# Mutating a minibinder against the minor capsid protein

The target is the minor capsid protein.

Target sequence: MSLDFLDSVMDAIENNVDLKDMKLRTAILKPESIALLLTPNNDKQGYQDGSYERSFSFNLNASSKQEMKVIDVLNAISAYFDNAEIDSIQSQNGSFVLEDKETTSVTNIVSVSDDGTFIYSAGFKIKLYIESEEK

Starting binder: GISLKQMASLIREEVKEFVDENLNASAVEVYGNPYSGKYVVFVYSEDGLVTEEDIEKLREFLEEKFPDEDIKIKLYQILPLRN

A model of the two together, with the target as the first chain:
């Protein structure tokens, strides 16, 4: 059973936040896109029945020549992420239950590239409960 | 003096050489932060091939090559779910 939390988080963002035509993706950052990129901070807490809790940390890095657009989009995502009910983000295959979510760093500038493209970032963390796969 | 862009380019050359010889990174990017005057190195890894220990080695290397520069390294994992 594939752990589908990235798809669930990305779908929740895409369905609930106006991304102003920016593409949300999990790959290397491209112009007019928002890259969801995992960072090292993956804790795991197991239970005797084979279930466990696992945390994932990630950044959303956003790129556009329109600085205010980038800031506004990331702030809107952070506001959504902070305010959404935990049960509104669900696995489509039963691989996890979302236990907690938080914004871990506020929207901040990373860089302006050679061609005047702004890069901003925001940080997030989620905690998943994952049931045993035993039939 | 040397510009933010010129220094980022020098750092990028050294990072690329280190990565080509020592790491299994998918890509590297180097940017200058115009508000702090500092630099950030993005290291992109697939399947956990680059570890925090690898990043610490890169940090030590950059501290030796650029002792007067403030260089931050961010390790990102790329997952094959969307592009």

All structures and outcomes here are computed rather than measured, so real binding may differ.

## Ser9 to Leu, Tyr35 to Asn, Tyr44 to Phe

How do these mutations in the binder's first helix, a loop and its second strand affect binding?

Prediction: The variant is predicted to bind worse than the start, which remains the running best. Neither has a reliable placement on the target, so contacts cannot explain the difference.

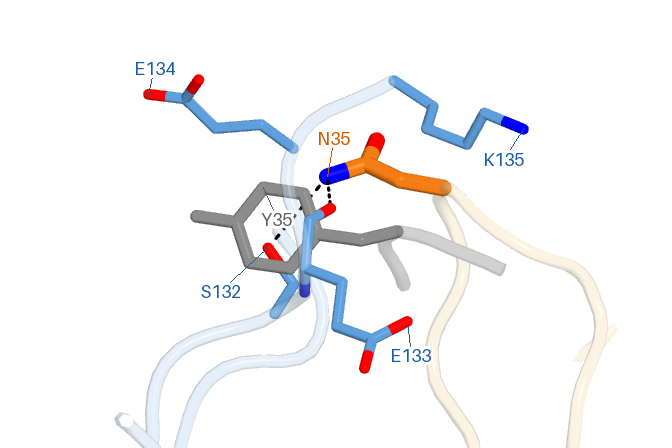
Tyr35 to Asn is overlaid near target Ser132 through Lys135, with the old side chain gray, the new one orange and target residues blue. Only one of the repeated predictions is pictured each time, with dashes for its possible hydrogen bonds; the text follows the consensus of the predictions, so the two can differ.

## Glu29 to Asn, Leu75 to Asn, Arg82 to Gly

What happens when two binder strands gain asparagines and a loop loses its arginine?

Prediction: The calculation disfavors this variant, and the start is kept. With both placements uncertain, no contact can be blamed.

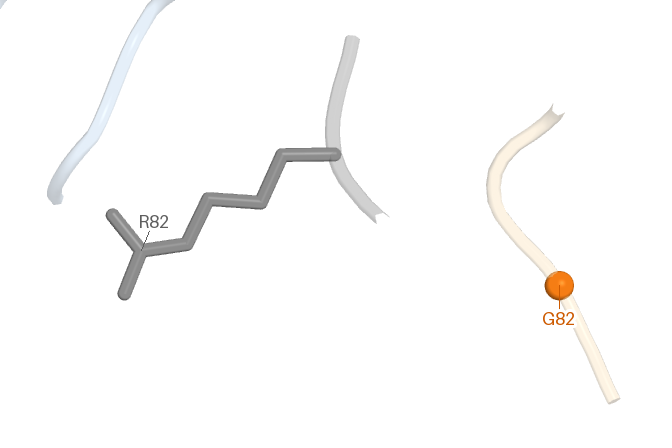
Arg82 to Gly is overlaid, with no target residue close enough to draw.

## Tyr31 to Ser, Leu81 to Phe

What if the binder's first strand loses a ring while a loop gains one?

Prediction: Binding is predicted to weaken, so the start stays. Again, neither binder docks clearly enough to show why.

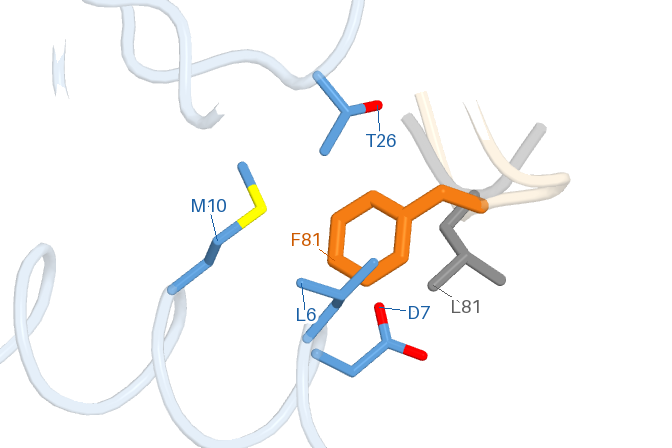
Leu81 to Phe appears with target Leu6, Asp7, Met10 and Thr26.

## Lys5 to Phe, Leu79 to Arg

How does the binder fare with a ring in its first helix and another positive charge in a loop?

Prediction: It is predicted to bind far better and becomes the running best. It now adopts a definite pose, with its Phe5 against target Ser113 and Asp114 and its Arg79 in a salt bridge with target Asp7. The ring's broad surface and the charge pairing may both help, but their contributions cannot be separated.

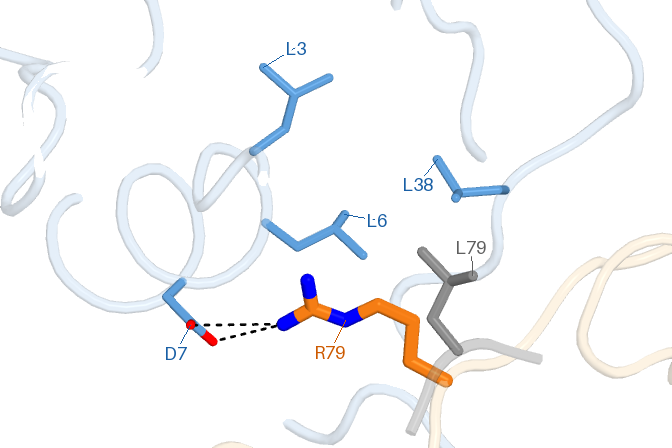
Leu79 to Arg appears with target Leu3, Leu6, Asp7 and Leu38.

## Lys74 to Ser, Tyr76 to Lys

What do these two mutations in the binder's third strand do?

Prediction: They are predicted to impair binding greatly and are dropped. Binder Lys74 only grazes target Asn59, but Tyr76 rests against target Leu37, Thr39 and Asn59 and hydrogen-bonds to Asn59 and Asn61. Flexible lysine probably cannot replace both ring and hydroxyl, and the pose becomes uncertain.

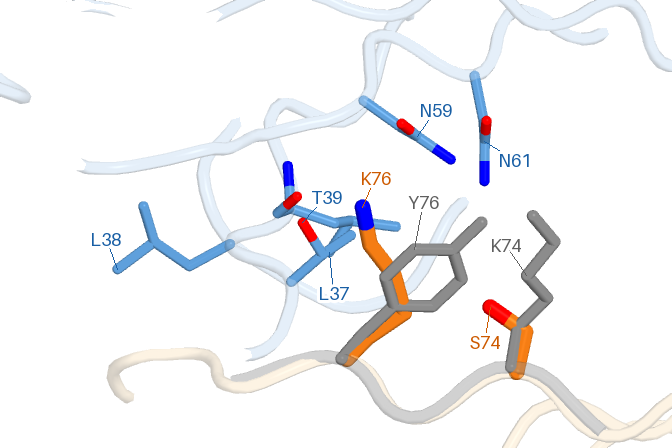
Tyr76 to Lys and Lys74 to Ser are overlaid near target Leu37, Thr39, Asn59 and Asn61.

## Glu29 to Phe, Tyr44 to Asp

What follows from a ring on the binder's first strand and an acid on its second?

Prediction: The modelled interaction gets much weaker, and neither mutation is kept. Binder Glu29 has no consistent contact, whereas Tyr44 covers target Ile28 and Leu37. A charge facing this hydrophobic patch may explain why the variant has no settled placement.

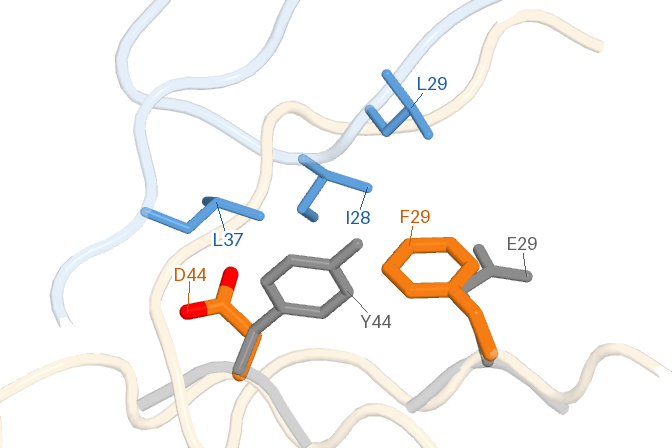
Tyr44 to Asp and Glu29 to Phe are overlaid near target Ile28, Leu29 and Leu37.

## Tyr35 to Asn, Tyr44 to His, Arg82 to Glu

What comes of replacing two binder tyrosines and reversing a loop charge?

Prediction: The calculation strongly disfavors the variant, so the running best stands. Binder Tyr35 contacts target Ile109 and Val112, and binder Arg82 forms salt bridges with target Asp7, Asp11 and Glu14. Glutamate would likely repel those acids, though reduced packing at binder positions 35 and 44 could also explain the loss of a clear pose.

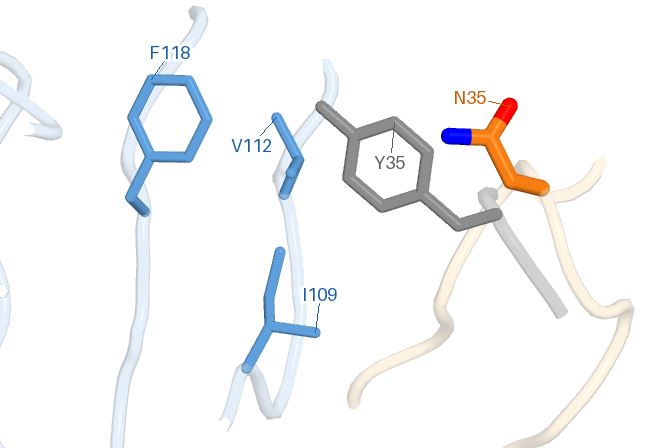
Tyr35 to Asn is overlaid near target Ile109, Val112 and Phe118.

## Phe5 to Leu, Asn33 to Asp

How does the binder respond to a smaller helix residue and a first-strand acid?

Prediction: It is predicted to bind far worse, and both mutations are discarded. Its docking becomes uncertain. Leucine may cover target Ser113 and Asp114 less well than phenylalanine, while aspartate adds charge where binder Asn33 brushes target Ile109, Val110 and Ser111.

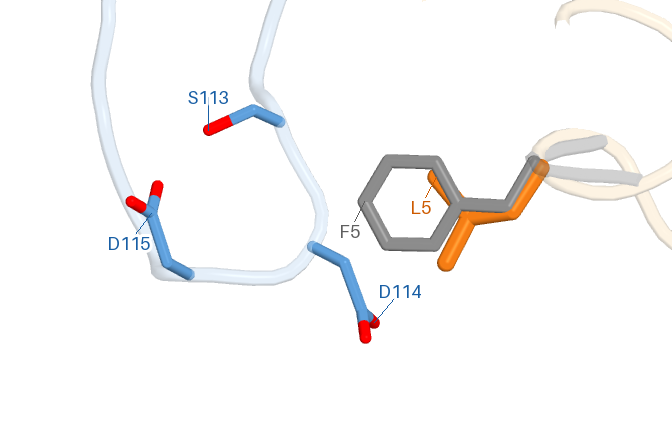
Phe5 to Leu is overlaid near target Ser113, Asp114 and Asp115.

## Glu29 to Leu, Tyr31 to Asp, Tyr35 to Trp

Which way do these first-strand and loop mutations move binding?

Prediction: They are predicted to weaken it sharply and are not retained. No dependable pose remains. Aspartate removes the binder ring lying against target Ser111 and Ile119, and tryptophan may crowd target Ile109 and Val112. Binder Glu29 has no lasting contact to lose.

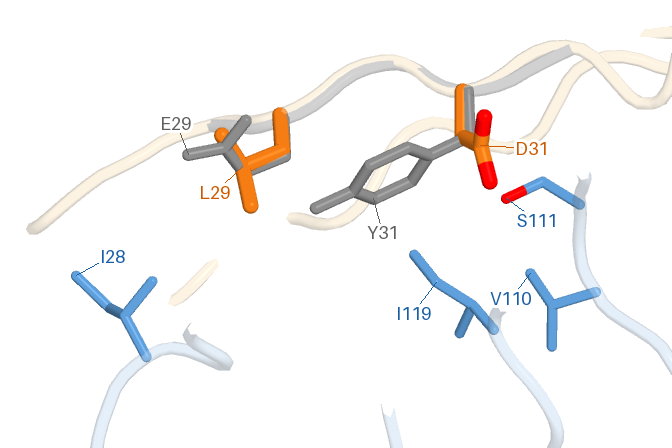
Tyr31 to Asp and Glu29 to Leu are overlaid near target Ile28, Ser111 and Ile119.

## Tyr31 to Leu, Glu52 to Pro, Tyr76 to Thr

What if two strand tyrosines shrink and the binder's second helix gains a proline?

Prediction: The modelled interaction weakens greatly, leaving the running best unchanged. The variant, which cannot be placed reliably, lacks the rings that meet target Ile119 and Leu37. Proline might also disturb the helix where binder Glu52 meets target Pro40.

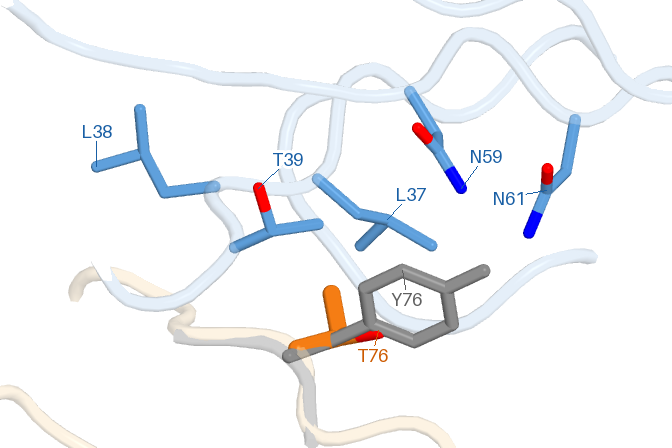
Tyr76 to Thr is overlaid near target Leu37, Thr39, Asn59 and Asn61.

## Phe5 to Lys, Gln6 to Glu, Phe42 to Asn

What results from making the binder's first helix and second strand more polar?

Prediction: This variant is predicted to bind much worse and is set aside. Its pose is unresolved, perhaps because it loses the Phe5 ring against target Ser113 and Asp114. Binder Gln6 has no regular partner and Phe42 only skims target Asn61 and Val110, although either could support the fold.

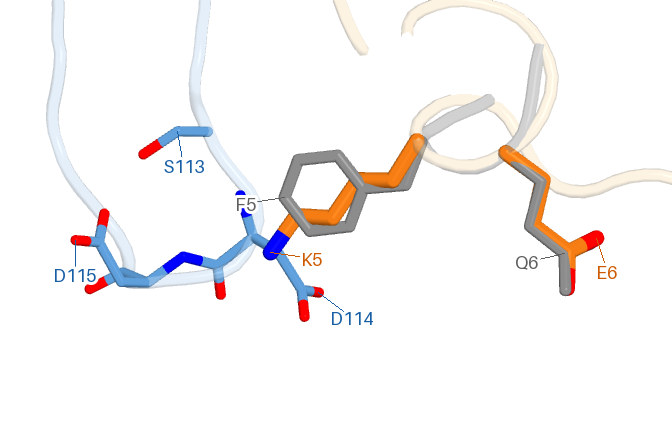
Phe5 to Lys and Gln6 to Glu are overlaid near target Ser113, Asp114 and Asp115.

## Tyr31 to Arg, Arg82 to Lys

What happens when a binder strand gains a charge and a loop swaps one base for another?

Prediction: The pair is heavily disfavored by the calculation and is dropped. Docking becomes ambiguous. Arginine may suit hydrophobic target Ile119 poorly, and lysine may not span target Asp7, Asp11 and Glu14 as arginine's broad tip does.

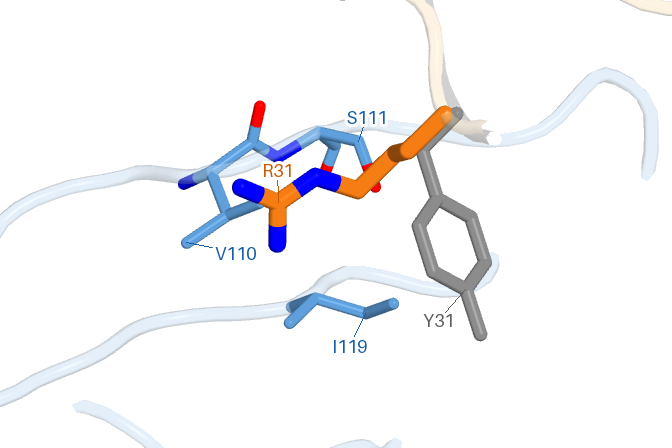
Tyr31 to Arg is overlaid near target Val110, Ser111 and Ile119.

## Tyr35 to Phe, Glu52 to Met, Arg79 to His

How do these mutations in two binder loops and the second helix fare?

Prediction: They are predicted to improve binding, giving a new running best. Binder Phe35 keeps target Ile109 but loses Val112, and Met52 meets target Pro40 as glutamate does, perhaps as a better nonpolar match. Binder His79 gives up the salt bridge to target Asp7, instead contacting Leu6 and Leu38 and making backbone hydrogen bonds with Thr26. That exchange may drive the gain, but no variant isolates it.

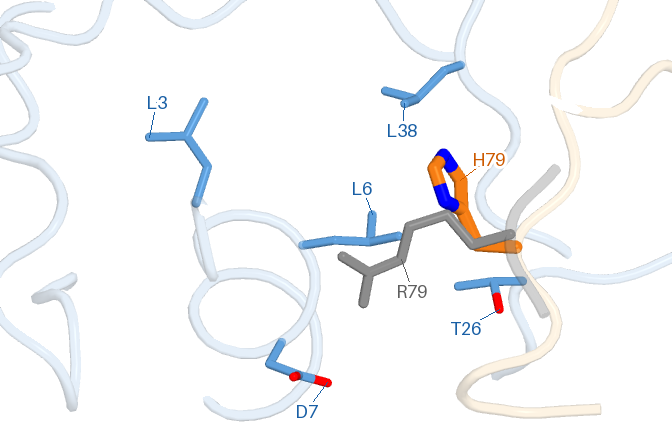
Arg79 to His appears with target Leu6, Asp7, Thr26 and Leu38.

## Tyr44 to Trp, Leu75 to Phe, Arg82 to Gln

What do larger strand residues and a neutral loop residue do for the binder?

Prediction: Binding is predicted to weaken greatly, so the running best holds. The variant has no clear placement. Glutamine cannot form salt bridges with target Asp7, Asp11 and Glu14, and the bulkier side chains may fit poorly against target Ile28, Leu37 and Pro40.

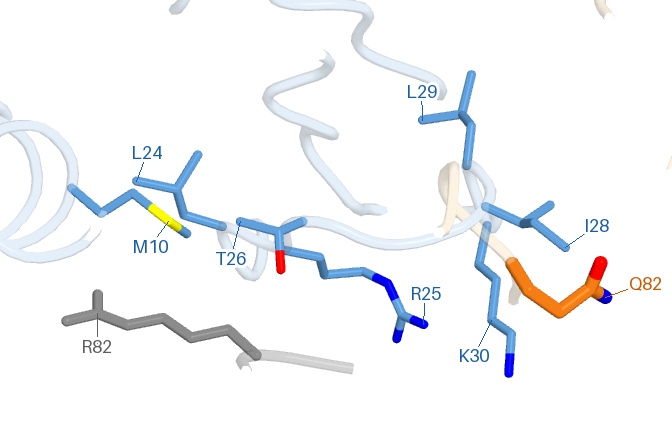
Arg82 to Gln is overlaid near target Met10, Arg25 and Thr26.

## Phe42 to Leu, Leu75 to Val, Asn83 to Lys

What if two strand residues shrink and the binder ends in lysine?

Prediction: The modelled interaction gets far weaker, and the mutations are discarded. The pose is now doubtful. Smaller side chains may fall short of target Val110 and Pro40, and replacing binder Asn83 may disturb its backbone hydrogen bond with target Lys23.

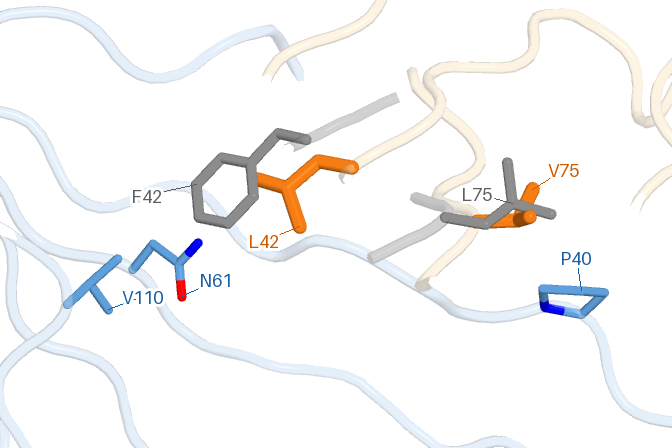
Leu75 to Val and Phe42 to Leu appear with target Pro40, Asn61 and Val110.

## Gly32 to Val, Lys38 to Val, Gln77 to Ile

How does a branched residue in each binder strand affect binding?

Prediction: The trio is predicted to strengthen binding greatly and is carried forward. Binder Gly32 only brushes target Val110 through Val112, whereas Val32 forms a backbone hydrogen bond with Val112. Binder Ile77 keeps the backbone bond to target Leu38 and adds packing against it. Binder position 38 has no persistent contact either way. Beta-branched residues favor strands, so together they may steady the backbone for pairing.

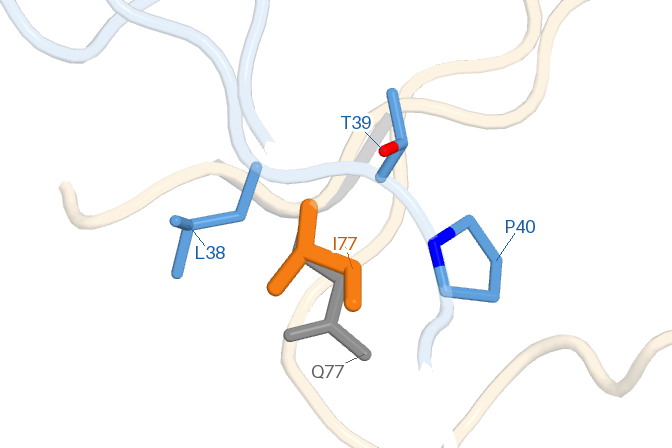
Gln77 to Ile appears with target Leu38, Thr39 and Pro40.

## Tyr31 to Leu, Val32 to Leu, Tyr44 to Met

What is the effect of these nonpolar replacements in the binder's first two strands?

Prediction: They are predicted to impair binding severely and are not kept. The placement becomes unreliable. Leucine and methionine may not reproduce flat ring packing against target Ile119, Ile28 and Leu37, and binder Leu32 may unsettle the pairing with target Val112.

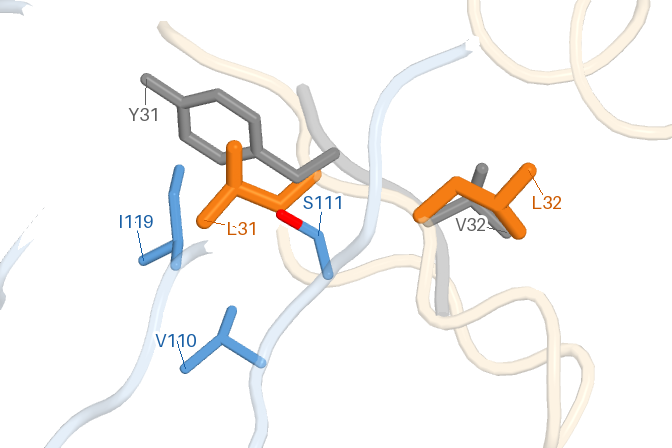
Tyr31 to Leu and Val32 to Leu are overlaid near target Val110, Ser111 and Ile119.

## What this target wants from a binder

The best design overall, predicted to bind far better than the start, carries Lys5 to Phe, Gly32 to Val, Tyr35 to Phe, Lys38 to Val, Glu52 to Met, Gln77 to Ile and Leu79 to His, by way of Arg.

Final binder: GISLFQMASLIREEVKEFVDENLNASAVEVYVNPFSGVYVVFVYSEDGLVTMEDIEKLREFLEEKFPDEDIKIKLYIIHPLRN

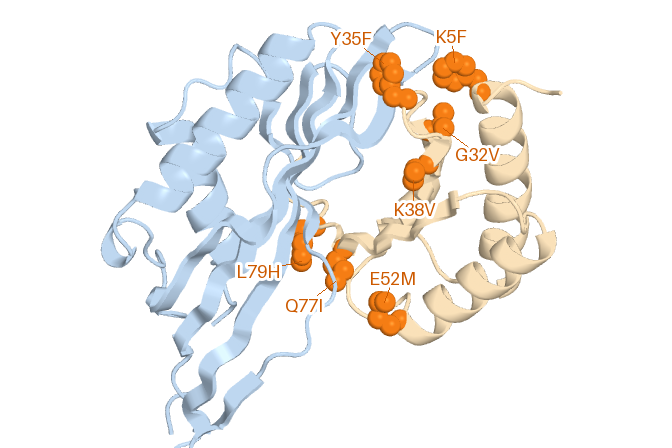
The final complex shows the target in pale blue and the binder in pale orange, with side chains that differ from the start as orange spheres.

The predictions favor aromatic binder residues: Phe5 against target Ser113 and Asp114, Tyr31 against Ser111 and Ile119, Phe35 against Ile109, Phe42 against Val110, and Tyr44 against Ile28 and Leu37. Binder Tyr76 combines packing with hydrogen bonds to target Asn59 and Asn61.

They also favor binder Val32, Ile77 and His79, whose backbones pair with target Val112, Leu38 and Thr26 respectively. Nonpolar binder Met52 and Leu75 cover target Pro40, while binder Arg82 engages the acidic target helix at Asp7, Asp11 and Glu14.

The calculation disfavors variants that remove these rings, resize binder Leu75 or replace Arg82, even with lysine. Because every variant combines mutations, each preference for a single position remains an inference.